# Mutational analysis of a nanobody designed against a glycine zipper protein

The starting design is a 119-residue nanobody (VHH) modelled against a glycine zipper 2TM domain-containing protein from Bacillales, or possibly one domain of it. All structures and effects on binding are computed, and none has been measured in an experiment.

Target sequence: MLDESNTDSLDHKVSTLSKGCGKNGHNVYWWGYNLYFDCNETRSLYQSFKAGGGATSGIAAISRFIPVPPTQLASAIAGVIGGGLVGFGQMIQDEHEGHGVRIRFTGLGYAAVPSGVFPQ

Starting nanobody: EVQLLESGGGLVQPGGSLRLSCAASGRISSSYALAWFRQAPGKERELVSEIVARGITNYADSVKGRFTISRDNSKNTLYLQMNSLKPEDTAVYYCNAVDLRRENPEEYWGQGTLVTVSS

Predicted structure:
């Protein structure tokens, strides 16, 4: 049958062609952290969080930059994000425009909580 | 772009109270991290208290239970209520604001207000 599928966006193709994949990295400030995940790391990240099983690999990816026990980090995220860890994964996926995300944490160390997710 | 002006400092006896104010000339939205810092003579500037995203507050251990940070959005003003003051609280207190919407945020500092706790 005639399929006029012009809505099949090439989202991951767009992410690799026009703006690149983004960067990986972090910045540390007195008020907190900016964490950068490129397009590949962002997909791994939100897939881990959305799986609903404690998000072990996603938590590990973030804990590389925020030096607290994984259980503390998971609790900090779940405690401030509607829908807990799964909700955090959905937020990351929603902000991912194919070029990765920047995740802002406010507070340092044990005080750190996520306070924003932004496309790169 | 944003100018900060502290007030409310002064001389107070130990055990006393003071309320510091920080008036902002530009609009301070909920996306700003707001903080009070202090610098005592011969010491490095230190974070005293902060309000970060979603209104979450944090305090240095040395002031927990004695100091309270708050903001009044209608007056575009940040406050620090200081109770049970000690000589160790003597310092110049600075207001700080950071616009967290920006990837590379600029910090805005006030001129400072002197608090002296002495009998």

Residues are numbered sequentially along each chain, not by an antibody scheme. The nanobody sits over a target loop bearing W30 and W31. Its A33, A35, F37, N96 and V98 gather around W30, to which its E107 hydrogen bonds, while its V98, L100 and P105 meet W31. The third binding loop, CDR3, also reaches the target's strands at N34, Y36, R102 and R104, and V52 in CDR2 rests against target T106.

Each mutant is built on and compared with the best design so far, called the reference.

## 1. I56M/P105M

I56M/P105M is predicted to be harmful and is not kept. In the reference, I56 in CDR2 grazes target V113, and P105 in CDR3 lies against target W31. The mutant cannot be placed reliably. Losing proline may loosen CDR3, but the two mutations' effects cannot be separated.

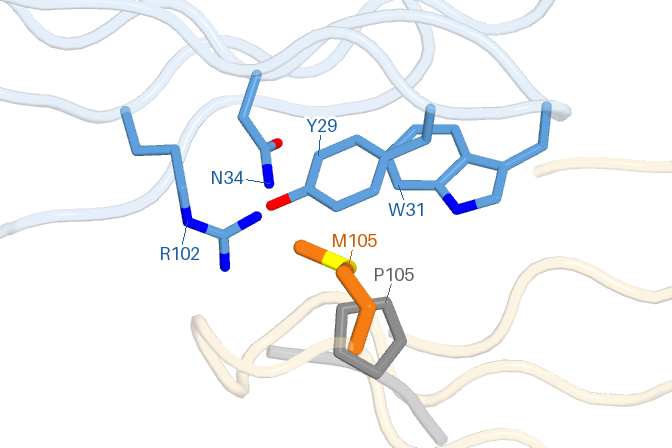
P105M near target Y29, W31, N34 and R102, with the old side chain gray, the new one orange and target residues blue. Dashes in these pictures mark polar contacts in a single prediction; only those that persist from model to model count as bonds in the text.

## 2. L100P

The prediction for L100P is harmful, so leucine stays. This CDR3 residue contacts target W31 and hydrogen bonds through its backbone to target R104. The mutant's pose is uncertain, but proline is shorter, constrains the backbone and lacks an amide hydrogen, so it could disturb both interactions.

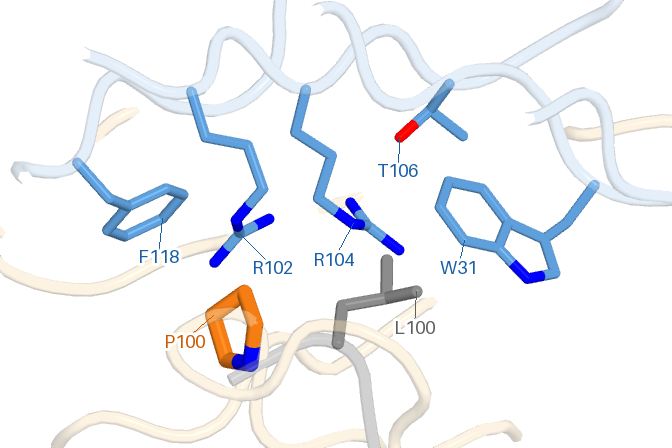
L100P with target W31, R102, R104 and T106.

## 3. V52H

V52H is predicted to be harmless but offers no gain and is not adopted. Valine in CDR2 touches target T106. Histidine is larger and more polar, and without a dependable pose the contacts cannot explain why it is tolerated.

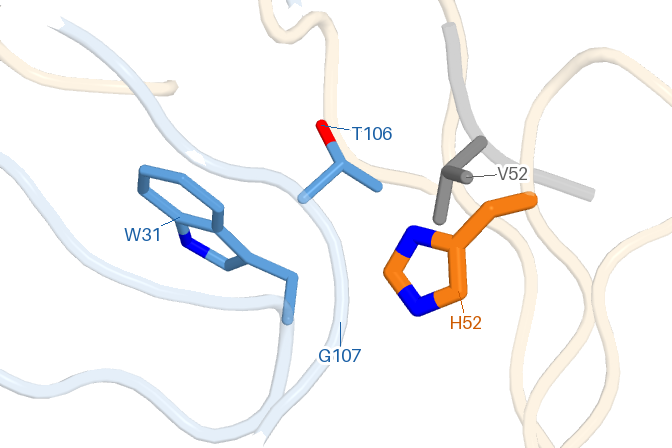
V52H beside target W31, T106 and G107.

## 4. E103M/P105L

Together, the CDR3 mutations E103M/P105L are predicted to be harmful and are dropped. Binder E103 lies against target Y36 and R102, hydrogen bonding to Y36 and, through its backbone, to target N34. Binder P105 meets target W31. No reliable pose emerges, and the cost could come from losing the carboxylate, the rigid proline ring or both.

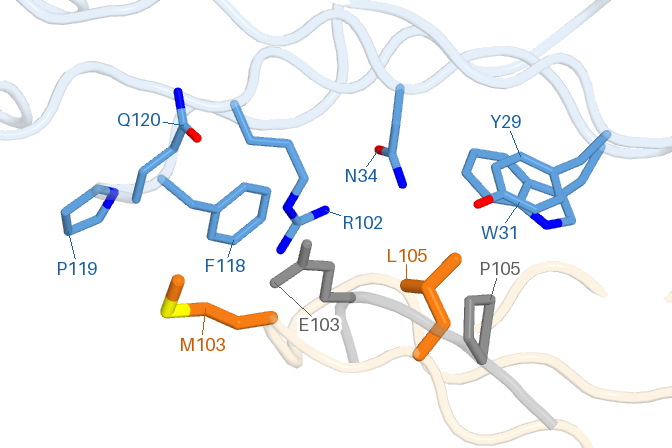
E103M/P105L among target Y29, W31, N34 and R102.

## 5. R54W

R54W has a harmful predicted effect, leaving the reference unchanged. The CDR2 arginine only brushes target V80 and P114, and the tryptophan's placement is unresolved. Although those neighbors are nonpolar, a bulky ring may fit this edge less well than a flexible, charged chain.

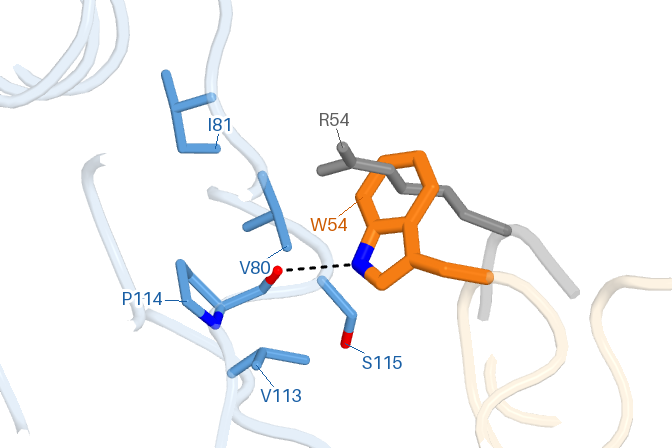
R54W near target V80, I81, V113 and P114.

## 6. A35Y/A53L

A35Y/A53L is expected to be harmful and is set aside. A35 in CDR1 sits against target W30, while A53 in CDR2 lightly touches target T106 and S115. Both mutations add bulk where a methyl group already reaches the target. Crowding is plausible, but the pose is uncertain and neither mutation is tested alone.

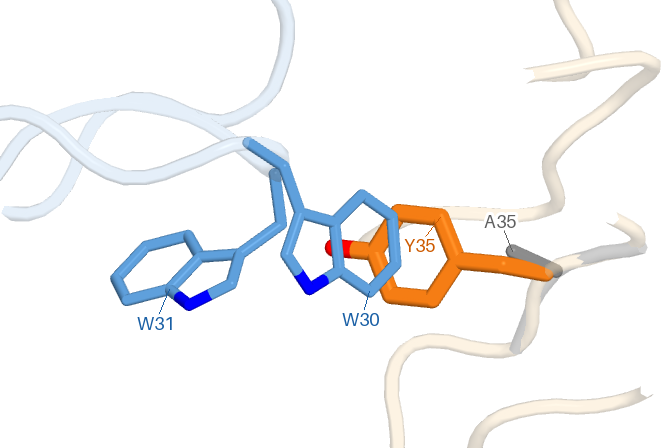
A35Y laid onto the earlier design's pose, with target W30 and W31.

## 7. E107D

E107D is predicted to be very helpful, and this mutant becomes the reference. Aspartate in CDR3 keeps the glutamate's charge and its hydrogen bond to target W30, with a side chain one methylene shorter. Nearby, binder N104 gains a hydrogen bond to target Y29. A carboxylate suits the NH of the tryptophan ring, and the shorter link may settle CDR3 where it can also engage Y29.

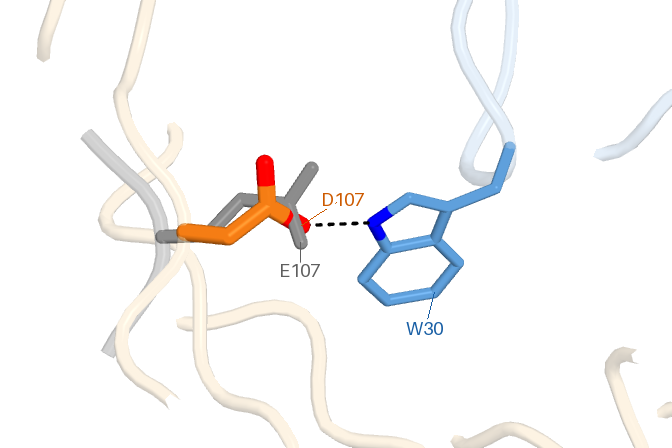
E107D beside target W30.

## 8. R54G/N104D

R54G/N104D is neutral in the prediction and is not carried forward. Glycine in CDR2 gives up the arginine's slight contact with target V80. In CDR3, D104 keeps the hydrogen bond to target Y29 and also presses against that residue. A small loss may offset a small gain, or both may matter little.

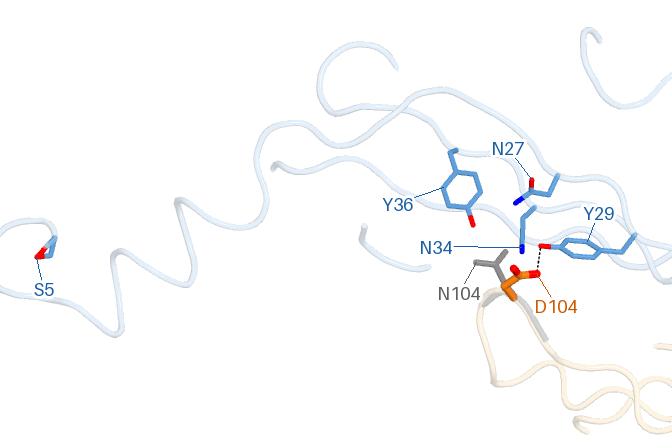
N104D with target N27, Y29, N34 and Y36.

## 9. S31D/N104D

S31D/N104D is predicted to be harmless, with no advantage over the reference, which stays. Neither serine nor aspartate at CDR1 position 31 contacts the target consistently. Binder D104 hydrogen bonds to target Y29 as asparagine does, which fits the ability of either side chain to accept a bond from a tyrosine hydroxyl.

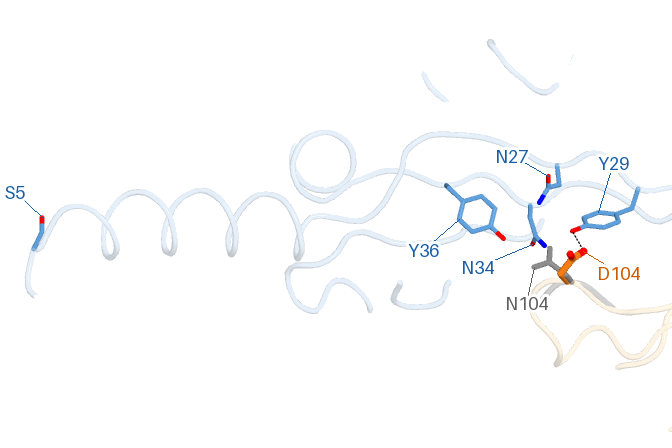
N104D near target S5, N27, Y29, N34 and Y36.

## 10. A35T/P105D

A strongly harmful effect is predicted for A35T/P105D, and it is discarded. In the reference, binder A35 and P105 lie against target W30 and W31, respectively. The mutant has no trustworthy pose. Branched threonine may crowd W30, and aspartate puts a charge where a nonpolar ring met W31, so either could be responsible.

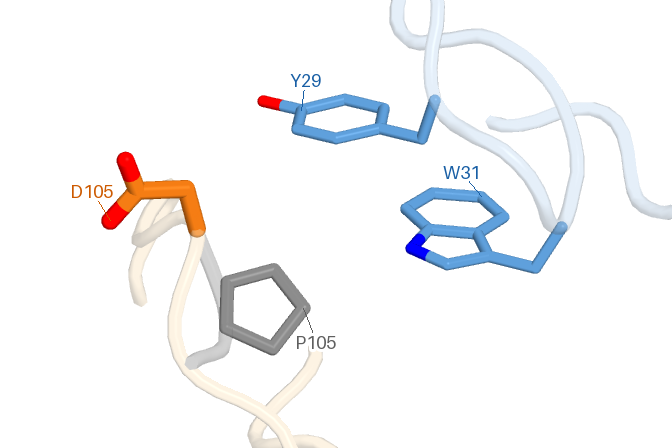
P105D beside target Y29 and W31.

## 11. Y32W

Y32W is expected to be neutral and is not retained. Neither aromatic residue at this CDR1 position makes lasting contact with the target, which may explain the tolerance. Binder R54 gains a hydrogen bond to the backbone of target V80, without a clear predicted benefit.

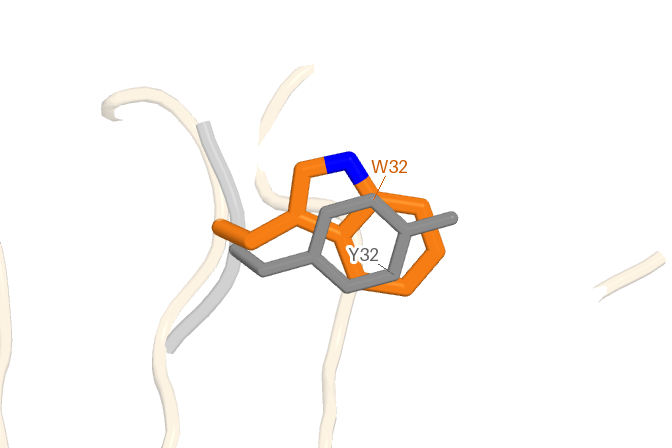
Y32W, with no target residue close enough to be drawn.

## 12. L100P/N104P

The double mutant L100P/N104P is predicted to be very harmful and is dropped. In the reference, L100 engages target W31 and R104, and binder N104 hydrogen bonds to target Y29. The new contacts cannot be assigned. Proline has no polar side chain to offer Y29, and the added backbone constraints may distort CDR3.

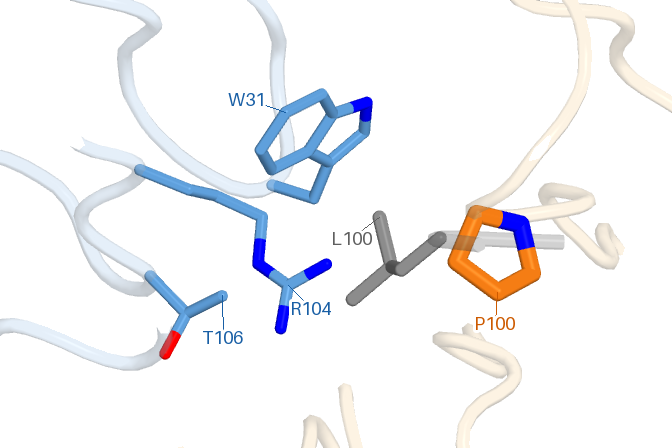
L100P laid onto the earlier design's pose, with target W31, R104 and T106.

## 13. L34E/L100V

For L34E/L100V the predicted effect is severely harmful, so both leucines stay. Binder L34 in CDR1 only skims target W30, whereas L100 contacts target W31 and R104. The mutant cannot be positioned with confidence. Valine may be too short to cover W31, and a charge at binder position 34, which usually faces the nanobody's core, may unsettle the fold. Their shares are unknown.

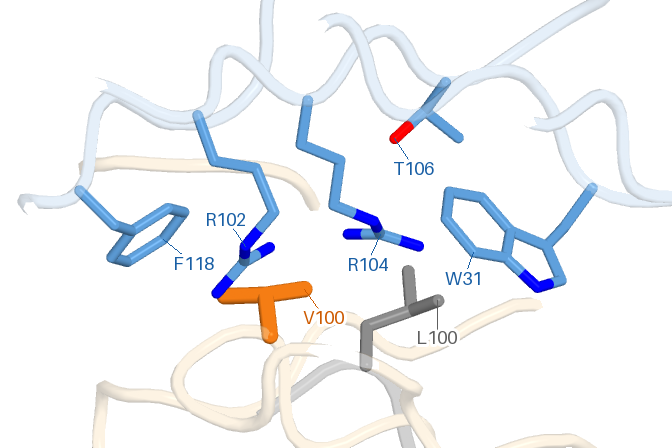
L100V among target W31, R102, R104 and T106.

## 14. L100P

L100P, now made on the reference carrying D107, is predicted to be very harmful and is not kept. Again no reliable pose replaces the one in which leucine meets target W31 and bonds to target R104. Harm on both backgrounds suggests that the interface depends on this leucine's shape, its backbone geometry or both.

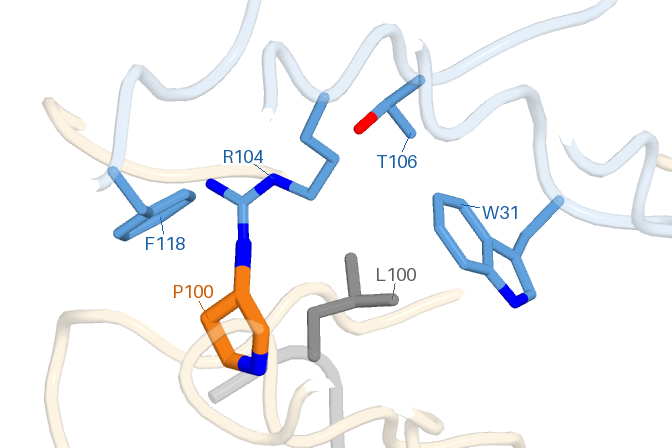
L100P near target W31, R104, T106 and F118.

## 15. N104D/E106P

N104D/E106P is predicted to be helpful, and both mutations join E107D in the new reference. Binder D104 preserves the hydrogen bond to target Y29 and adds close packing against it. Binder position 106 makes no consistent target contact as either glutamate or proline.

Proline may stiffen CDR3 in its bound shape. The earlier pairs containing N104D are neutral, which suggests a role for E106P or for the combination, but neither mutation is tested alone.

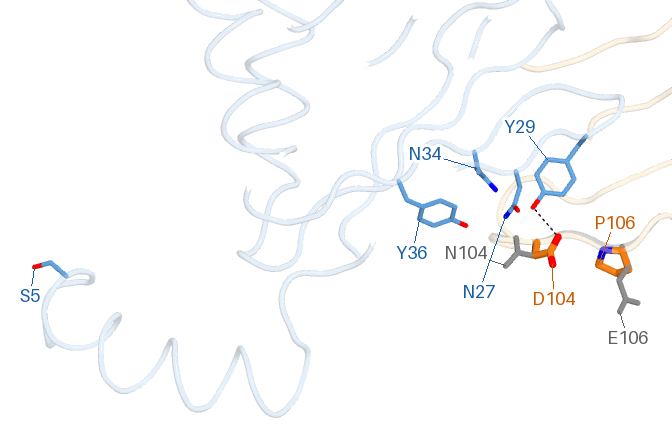
N104D/E106P with target N27, Y29, N34 and Y36.

## 16. E103I

The modelled effect of E103I is strongly harmful, and glutamate is retained. Isoleucine still touches target R102 but loses the packing on target Y36 and the hydrogen bonds to Y36 and target N34. A new contact between binder A33 and target W31 does not compensate. With a tyrosine hydroxyl and a positively charged arginine, this site appears to suit an acidic side chain better than a nonpolar one.

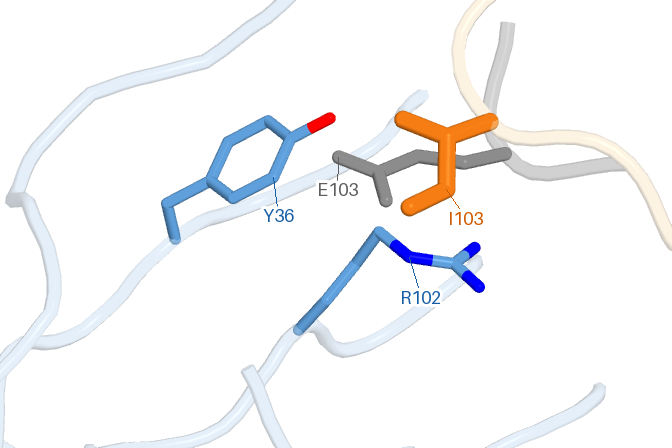
E103I beside target Y36 and R102.

## 17. E103W

E103W is also predicted to be very harmful, and the reference stands. The glutamate's contacts with target N34, Y36 and R102 give way to an uncertain pose. Tryptophan, like isoleucine and methionine, lacks a carboxylate, supporting the inference that hydrophobic surface cannot replace the polar interactions here.

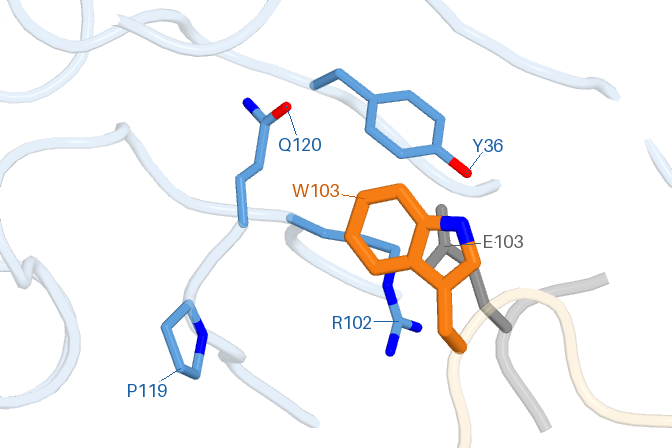
E103W near target Y36, R102, P119 and Q120.

## The final design and what the target favors

The best design is N104D/E106P/D107 in its altered CDR3 stretch, reached through E107D followed by N104D/E106P. It is predicted to be far better than the start, and its modelled interface is moderately confident.

Final nanobody: EVQLLESGGGLVQPGGSLRLSCAASGRISSSYALAWFRQAPGKERELVSEIVARGITNYADSVKGRFTISRDNSKNTLYLQMNSLKPEDTAVYYCNAVDLRREDPPDYWGQGTLVTVSS

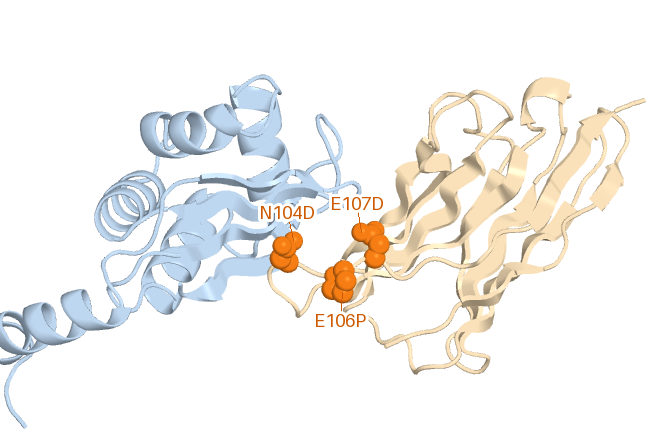
The whole final complex, with the target pale blue, the binder pale orange and the side chains that differ from the start as orange spheres.

The predictions favor a binder that fits closely around target W30 and W31. Binder A33, A35, F37, E50, N96 and V98 surround W30, while the nonpolar V98, L100 and P105 cover W31. The clearest gain from a single mutation comes from a short acidic residue, D107, hydrogen bonding to W30.

Beside this aromatic center, the predictions favor polar partners: binder E103 for target Y36 and R102, and a hydrogen bond acceptor at binder position 104 for target Y29, best as aspartate together with P106. CDR2 adds contacts with target T106 and V80 and tolerates some change, as do binder positions 31 and 32, which lack steady contacts.

The predictions argue against proline at binder position 100, hydrophobic replacements for E103 and tryptophan at position 54. Enlarging A35, replacing P105, charging L34 or shortening L100 also looks unfavorable, although that evidence comes only from double mutants.